Substitutions in an antibody Fv against a DUF1508 protein

The binder covers a largely acidic surface of strands and loops on a DUF1508 domain-containing protein from a Caldilineaceae bacterium. Exposed backbone and hydrophobic patches lie among the carboxylates. Every structure and binding outcome here is a prediction, with no measurement behind it.

Target: MASRFISTFVAENGDSWRFEYDHDTGQGIVTGSDIDADERYKVIEGVANDLVMDSEEKRWLLAAWEEATGRRSEFHDEISA

Starting Fv: VH: DVQLVESGGGLVQPGGSRKLSCAASGFTFGDQSMHWVRQAPEMGLEWVAYIRKSGSKKYYGDTVKGRFTISRDNPKNTLFLQMTSLRSEDTAMYYCARRSLSLSKGNRPDNYWGQGTSVTVSS VL: NIMLTQSPSSLAVSAGERVTMSCKSTQSPLLPLLLRHNLAWYQQKPGQSPKLLIYWATNRASGVPDRFTGSGSGTDFTLTINSVQPEDLAVYYCHQRSKPYTFGGGTKLEIK

The two are predicted to dock like this:
């Protein structure tokens, strides 16, 4: 098992997204082509901290976080519905 | 120095339209997502709209959805809010704001607001 | 949406006094971790735009004096000003970015 999990996603409009999860620190971070390239947003329970996302982007990120951690997010039913 | 300067406010009749501008300087505007936030007289703050750095995705508060449009002209470092079907409850000071919570810069958020431009909707 | 209720709506104190104000969310503990990491406090002085004071519930923003302390957990958060100064006359807003963006109604601080 690598110490870092990576998932990428291309949204319907062509925006690219990258989620990284560091198993050593427990930190999840998301970046995207249409947000500031220097900005890295903390991911908590599969949700990006302080970043507005649409439902397509939210569903991808939550699924990536659950895969990385093997846990079910507190927001699973709200976002995956 | 980061500066955000709103303009285009004023008095408007109910049902009318108004386009607000926000001139940005002191940072790479095209690399930043942007917000509009408003504050009615003697009231709290209300988030109005958000736009991604390219302008490709836009999000609105429930009270303005369908009536307001956020947009940006990145070559001119300008953010806009097009308001239509204005109501008395839209009377407020309107702020543009830049926000970032970045881990890559030592986990220090930055959050800059303009001075605001006033919109009054009255007959 | 997570709705935020601030109390008291206003208060007046003498300079040098300790002030505590409250921000409570309408969603009880189903979202405590996310709310804590997305809870901010803003200061708005008369005639000025809001300024970020506290982020992530407890972290002071750059240039904020250490008399300002954010605390709390779950859905209950507190801003404390230890030894209030005359320049602290302002309205204080809590703000959350968990679902989606909302502000509290504000607490107005006056100095006698």
């Amino acid at each position: 098992m690598a110490s870092r999990f990576i998932s990428t996603f291309v949204a319907e409009n062509g925006d690219s997204w990258r989620f990284e999860y560091d198993h050593d620190t427990g930190q999840g971070i998301v970046t995207g082509s249409d947000i500031d390239a220097d900005e890295r947003y903390k991911v908590i329970e599969g949700v990006a901290n302080d970043l507005v996302m649409d439902s397509e982007e939210k569903r991808w990120l939550l699924a990536a976080w659950e895969e990385a951690t093997g846990r079910r997010s507190e927001f699973h039913d709200e976002i995956s519905a | 120095d980061v500066q955000l300067v709103e303009s285009g406010g004023g008095l408007v009749q109910p049902g009318g339209s108004r386009k607000l501008s926000c001139a940005a300087s002191g940072f790479t505007f095209g690399d930043q997502s942007m917000h509009w936030v408003r504050q009615a007289p003697e009231m709290g703050l209300e988030w109005v709209a958000y736009i991604r750095k390219s302008g490709s995705k836009k999000y609105y508060g429930d009270t303005v959805k369908g009536r307001f449009t956020i947009s940006r002209d990145n070559p001119k470092n300008t953010l806009f809010l097009q308001m239509t079907s204005l109501r008395s409850e839209d009377t407020a000071m309107y702020y543009c704001a830049r926000r970032s919570l970045s881990l890559s810069k030592g986990n220090r958020p930055d959050n800059y607001w303009g001075q605001g431009t006033s919109v009054t909707v009255s007959s | 949406n997570i709705m935020l209720t601030q109390s008291p709506s206003s208060l007046a104190v003498s300079a040098g006094e300790r002030v505590t104000m409250s921000c409570k969310s309408t969603q009880s503990p189903l979202l405590p971790l996310l709310l804590r990491h997305n809870l901010a406090w803003y200061q708005q002085k008369p005639g000025q735009s809001p300024k970020l004071l506290i982020y992530w519930a407890t972290n002071r923003a750059s240039g904020v004096p250490d008399r300002f302390t954010g605390s709390g957990s779950g859905t209950d958060f507190t801003l404390t000003i230890n030894s209030v100064q005359p320049e602290d006359l302002a309205v204080y807003y809590c703000h959350q970015r968990s679902k989606p963006y909302t502000f509290g109604g504000g607490t107005k601080l006056e100095i006698k």

Numbering is sequential along each chain and follows no antibody scheme. Binder residues carry VH or VL, and all others belong to the target.

Round 1 tries VH R52W in CDR-H2. The arginine lies against Trp17, Asp34 and Ile35, hydrogen-bonds to the Val52 backbone and forms a salt bridge with Glu57. Predicted binding drops sharply. No reliable pose emerges, probably because a bulky, neutral indole cannot reproduce those polar contacts.

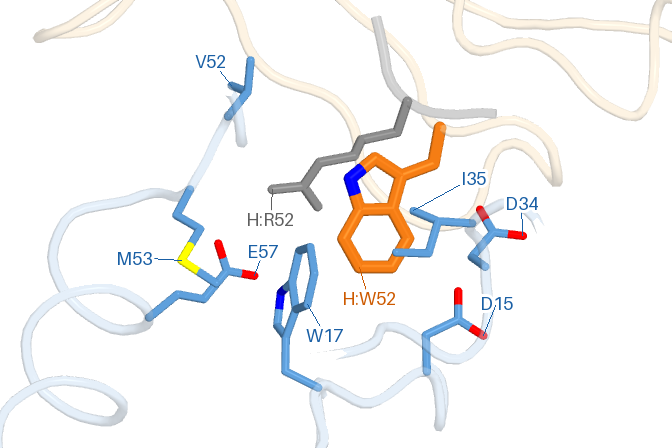
VH R52W near Trp17, Asp34 and Glu57, with the old side chain gray, the new one orange and target residues blue. The close-ups each come from a single predicted structure, whose polar contacts are dashed; the description keeps to bonds found in a majority of the models.

Round 2 makes VL P32D in CDR-L1, where the proline has no lasting target contact. On a quick computational pass, it seems to hurt binding. The pose becomes uncertain. Contacts do not explain this, though proline may help shape the loop.

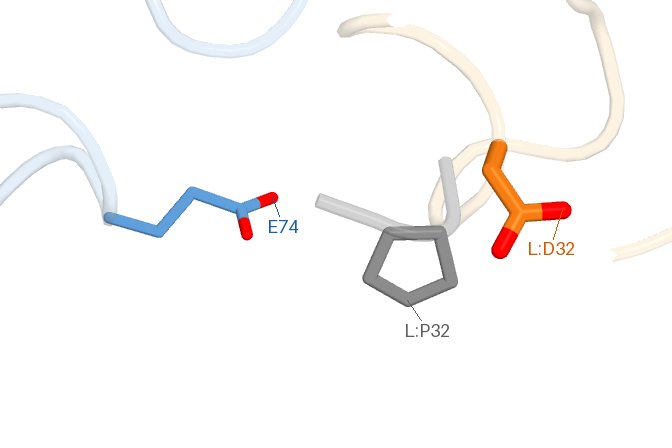
VL P32D near Glu74.

Round 3 combines VH S54D, S56Q and L101T. Both serines hydrogen-bond to Asp34, and the CDR-H3 leucine rests on Asp50. This is predicted to be a far poorer binder than the baseline. It has no dependable pose. Placing a carboxylate beside Asp34 is a plausible cause, but is not isolated.

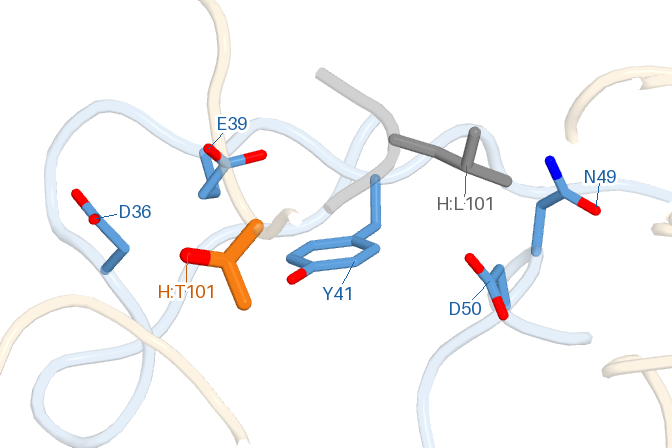
VH L101T overlaid on the earlier pose, near Tyr41, Asn49 and Asp50.

Round 4 brings VH S54H, VH S104W and VL H37S. The serines bond to Asp34 and the Asp38 backbone respectively, while the histidine touches Ile44. The screen predicts greatly weakened binding. The Fv cannot be placed with confidence, and either crowding by the larger rings or lost contacts could be responsible.

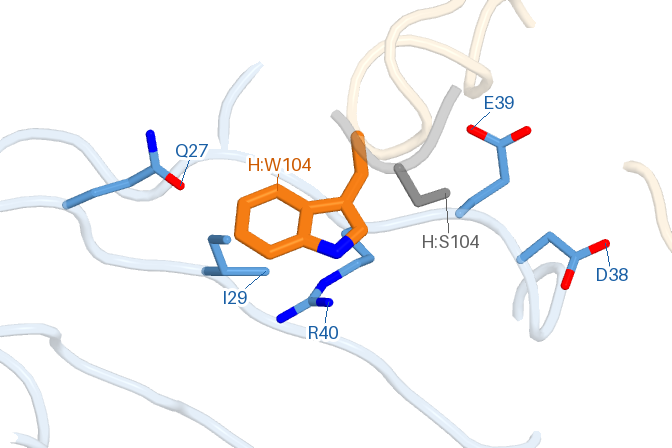
VH S104W overlaid on the earlier pose, near Asp38, Glu39 and Arg40.

Round 5 tests VH S54G alone. The serine holds Asp34 through both backbone and hydroxyl. With glycine, the modelled grip is much worse. No convincing pose remains, suggesting that the hydroxyl matters or that glycine loosens the turn around Asp34.

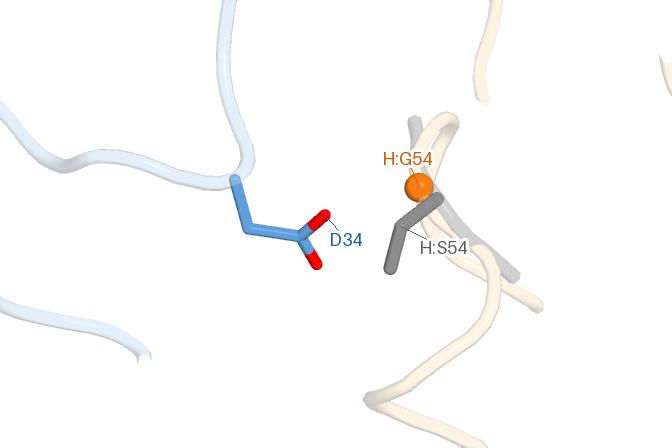
VH S54G beside Asp34.

Round 6 joins VH R52H, VH Y59F and VL N38Y. The arginine spans Asp34 to Glu57, the tyrosine lies along Val52, Met53 and Asp54, and the asparagine bonds to Asn49 and the Asp50 backbone. Computed binding falls steeply. The pose is unresolved. Given round 1, losing the arginine may be enough, and the other substitutions cannot be judged.

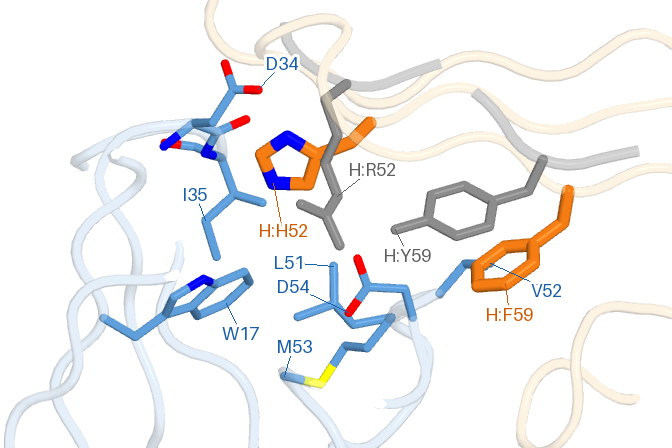
VH R52H and Y59F overlaid on the earlier pose, near Trp17, Asp34 and Val52.

Round 7 makes VH Y59L. Besides covering Val52 through Asp54, this CDR-H2 tyrosine hydrogen-bonds to the Asp54 backbone. In the prediction, leucine seems to hurt binding badly. No reliable pose is found, perhaps because a shorter, branched side chain cannot cover this stretch as a flat ring does.

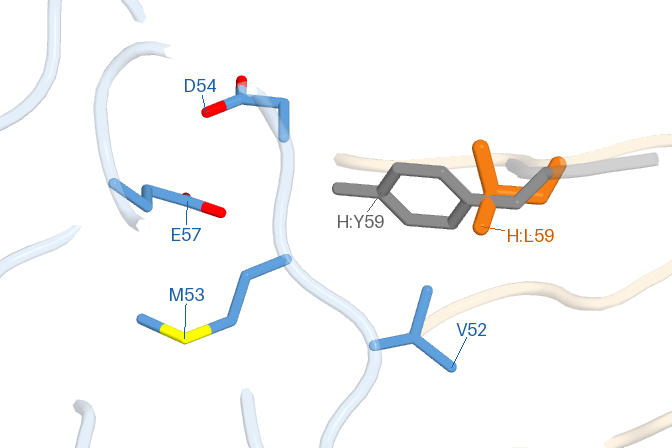
VH Y59L near Val52, Met53 and Asp54.

Round 8 tries VH Q32K in CDR-H1, where glutamine only grazes Asp36. The variant is expected to bind better than the baseline. Lysine settles against Asp36 and forms a salt bridge with Glu39, so its length and charge appear to suit this acidic loop. It is carried forward.

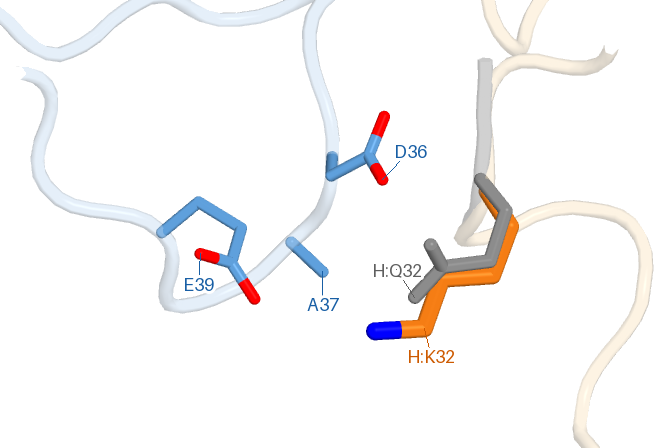
VH Q32K near Asp36, Ala37 and Glu39.

Round 9 takes VH Y59F alone. The tyrosine currently touches Val52 and Met53 and bonds to the Asp54 backbone. The screen predicts stronger binding, and the substitution is kept. Phenylalanine lies along Val52, Met53 and Asp54 without that bond. Set against leucine, this suggests the ring is what counts. The gain comes despite losing the VH Lys32 salt bridge and the hold of VH Asp31 on Ala37, so contacts explain it only partly.

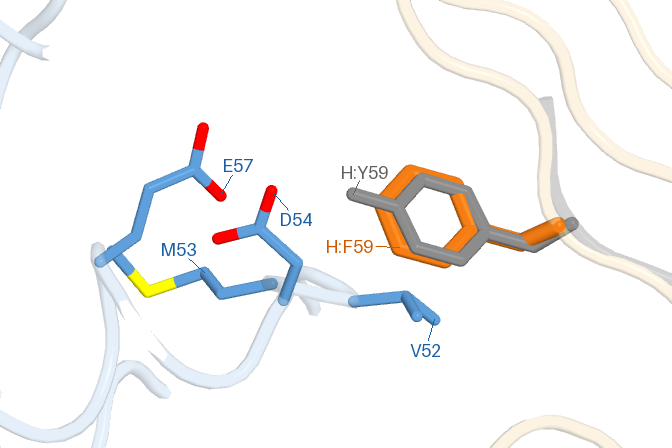
VH Y59F near Val52, Met53 and Asp54.

Round 10 combines VH K57Y, VH S102V and VL N38Q. The lysine pairs with Asp54 and Glu57, the serine touches Glu39 and Arg40, and the asparagine bonds to Asn49. The predicted grip is far worse. No trustworthy pose results. Removing a positive charge from between acids is a likely contributor, though untested alone.

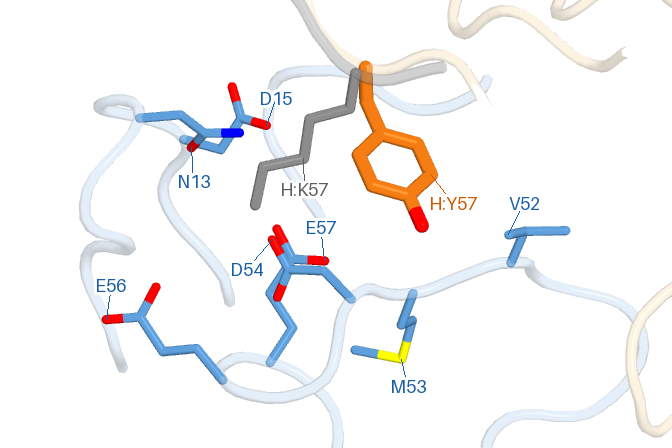
VH K57Y near Asp15, Asp54 and Glu57.

Round 11 makes VL L30K in CDR-L1, where leucine rests on Glu74 and Phe75. Predicted binding stays about level, and the baseline stands. Lysine merely brushes Glu74, suggesting that this packing is dispensable or that favorable charge offsets its loss.

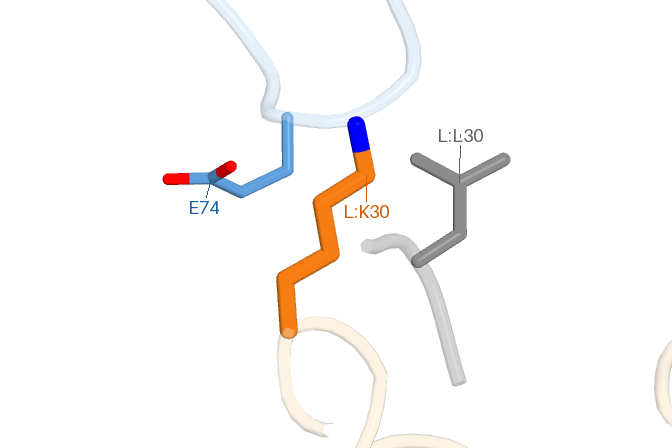
VL L30K near Glu74, with the old binder overlaid on the new pose.

Round 12 brings VH D31S, R52K and L103N. The aspartate skims Asp36 and Ala37, the arginine retains its starting contacts, and the leucine touches Lys42 and pairs backbones with Arg40. The computed result is a much poorer binder than the baseline. Its pose is uncertain. Lysine keeps the charge but lacks arginine's flat hydrogen-bonding group, which may matter, although the other substitutions could contribute.

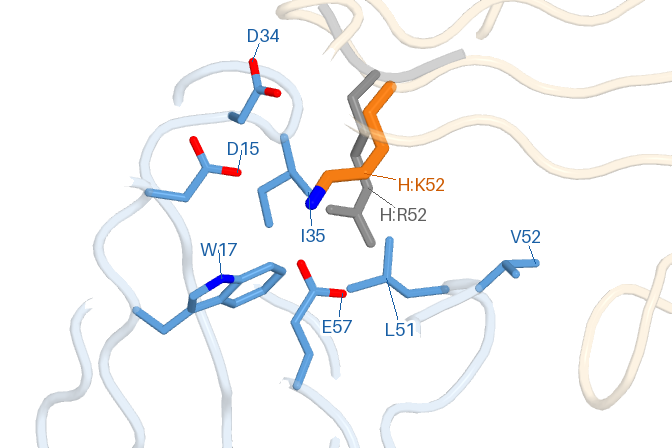
VH R52K overlaid on the earlier pose, near Trp17, Asp34 and Glu57.

Round 13 tests VH L101F. The leucine meets Asp50 through packing and a backbone hydrogen bond. The screen predicts essentially unchanged binding, so leucine stays. Phenylalanine makes the same contacts, and those lost at VH Asp31 and VH Lys32 return. The extra bulk apparently adds little.

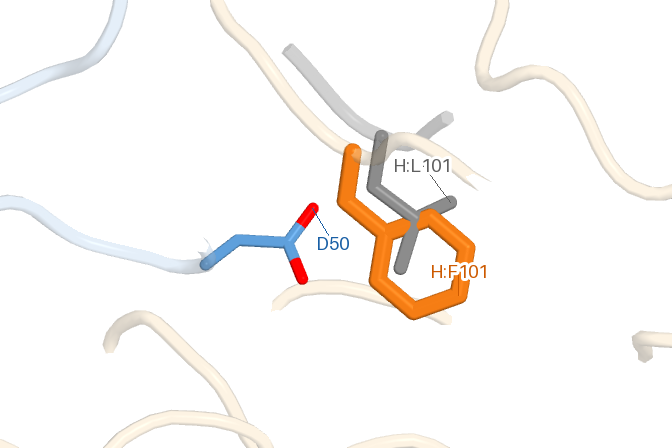
VH L101F beside Asp50.

Round 14 joins VH K53T, VH S100M and VL H37I. The lysine bonds to the backbone from Ser33 to Ile35, the serine bonds to Glu39, and the histidine contacts Lys42, Ile44 and Asn49. The modelled grip is much worse. Threonine holds Asp34 but loses the bonds to Ser33 and Ile35, methionine finds no stable partner, and isoleucine touches Ile44 and Asn49 while giving up Lys42. Lost hydrogen bonding is the likely cost, with no single substitution isolated.

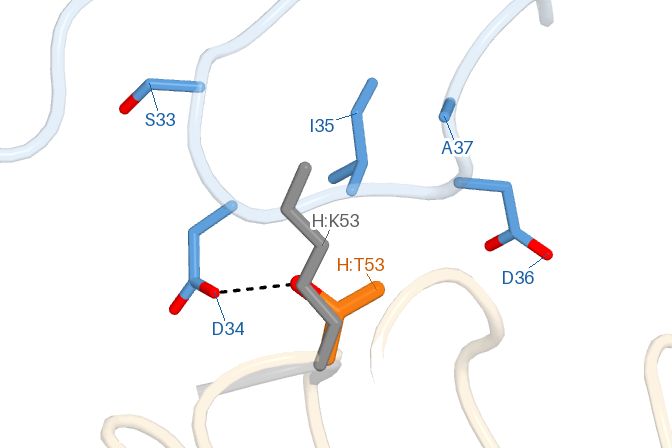
VH K53T near Ser33, Asp34 and Ile35.

Round 15 makes VH S100F in CDR-H3, replacing the serine bonded to Glu39. Computed binding holds roughly level, and the baseline is unchanged. The ring finds no lasting contact. The serine's bond seems expendable, or is offset as VH Arg99 reaches Asp36 and VL Tyr101 bonds to the Asp50 backbone.

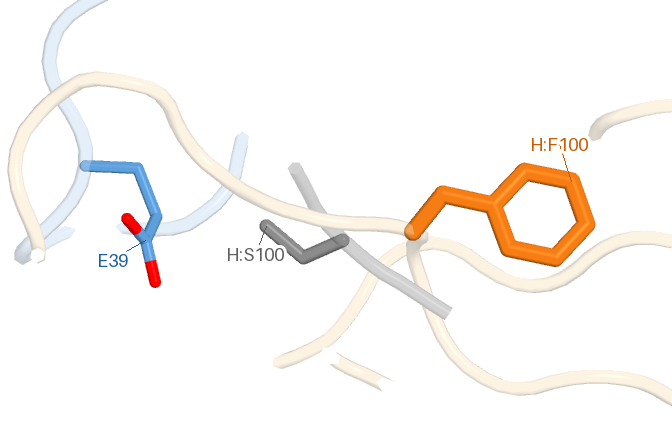
VH S100F near Glu39.

Round 16 combines VH S100F with VL L31Y and VL R97Y. The serine bonds to Glu39, the leucine has no steady partner, and the CDR-L3 arginine forms a salt bridge with Asp50. In the prediction, the set seems to help binding, and it joins the baseline. VH Phe100 now lies against Glu39, Arg40 and Tyr41. VL Tyr31 meets Phe75 and bonds to Glu78, while VL Tyr97 covers Asn49 and Asp50 and pairs backbones with the latter. The VH Lys32 salt bridge also returns. Since VH S100F alone is neutral, the gain probably needs one or both tyrosines.

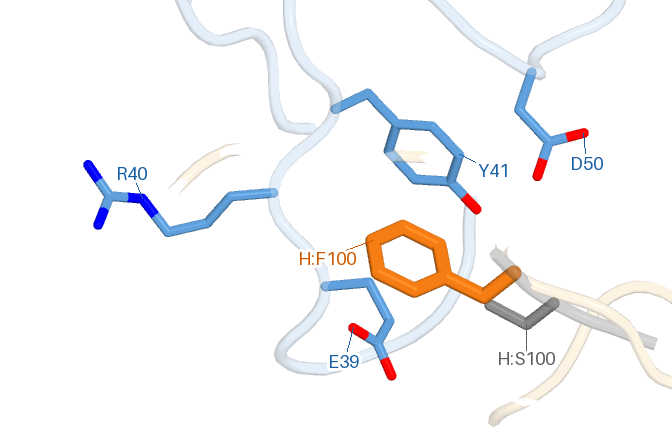
VH S100F near Glu39, Arg40 and Tyr41.

Round 17 brings VH K53F, VL L30N and VL P100V. The lysine holds the Ser33 to Ile35 backbone, the leucine lightly touches Glu74 and Phe75, and the proline rests on Val52. This is expected to bind far more poorly than the baseline. No reliable pose emerges. As in round 14, losing the lysine's hydrogen bonds is a plausible but unproven cause.

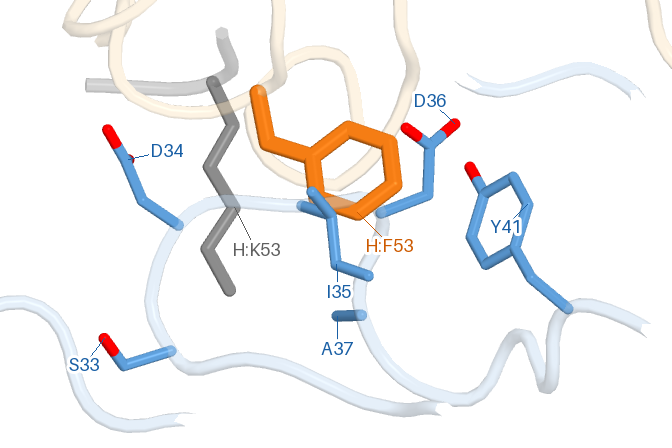
VH K53F overlaid on the earlier pose, near Ser33, Asp34 and Ile35.

Round 18 tries VL L30V, N38G and K99Y. The leucine grazes Glu74 and Phe75, the asparagine lies against Asn49, and the lysine pairs with Glu78. The screen predicts much weaker binding. None of the new residues keeps a steady contact, and VH Arg99 loses its salt bridge to Asp50. The cost may be spread across both chains.

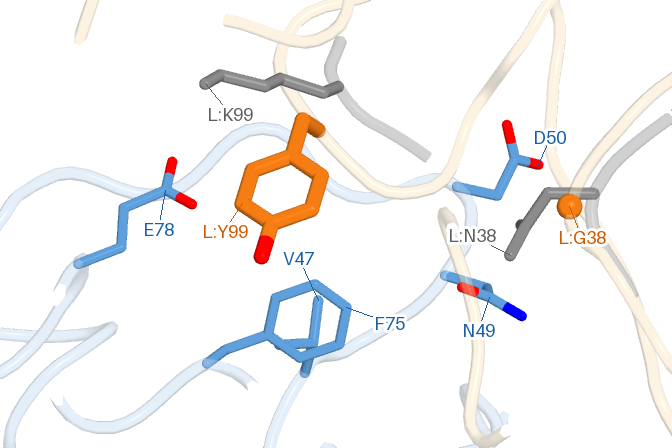
VL K99Y and N38G near Asn49, Asp50 and Glu78.

The best design is that of round 16, carrying VH Q32K, Y59F and S100F with VL L31Y and R97Y. It is predicted to bind far better than the start, with a confidently modelled interface.

Final Fv: VH: DVQLVESGGGLVQPGGSRKLSCAASGFTFGDKSMHWVRQAPEMGLEWVAYIRKSGSKKFYGDTVKGRFTISRDNPKNTLFLQMTSLRSEDTAMYYCARRFLSLSKGNRPDNYWGQGTSVTVSS VL: NIMLTQSPSSLAVSAGERVTMSCKSTQSPLYPLLLRHNLAWYQQKPGQSPKLLIYWATNRASGVPDRFTGSGSGTDFTLTINSVQPEDLAVYYCHQYSKPYTFGGGTKLEIK

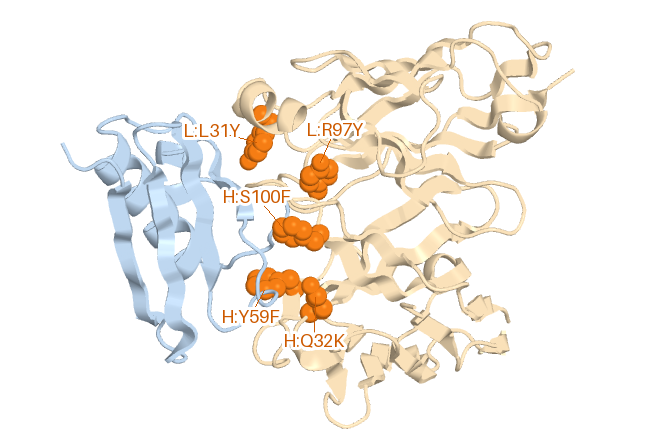
The final complex, with the target pale blue, the binder pale orange and side chains that differ from the start as orange spheres.

Against this target, the predictions favor a basic, hydrogen-bonding CDR-H2. The clearest evidence is for arginine at VH 52 reaching Glu57, serine at VH 54 holding Asp34, and an aromatic ring at VH 59, preferably phenylalanine, over Val52 to Asp54. In CDR-H1, lysine at VH 32 suits Asp36 and Glu39. Combined substitutions suggest, less firmly, keeping lysines at VH 53, VH 57 and VL 99 and asparagine at VL 38, and placing aromatics together at VH 100, VL 31 and VL 97. VL 30 and VH 101 tolerate the single substitutions tried. The predictions disfavor removing positive charges paired with target acids, disturbing the turn around Asp34, trading the VH 59 ring for leucine, and replacing VL Pro32 with aspartate.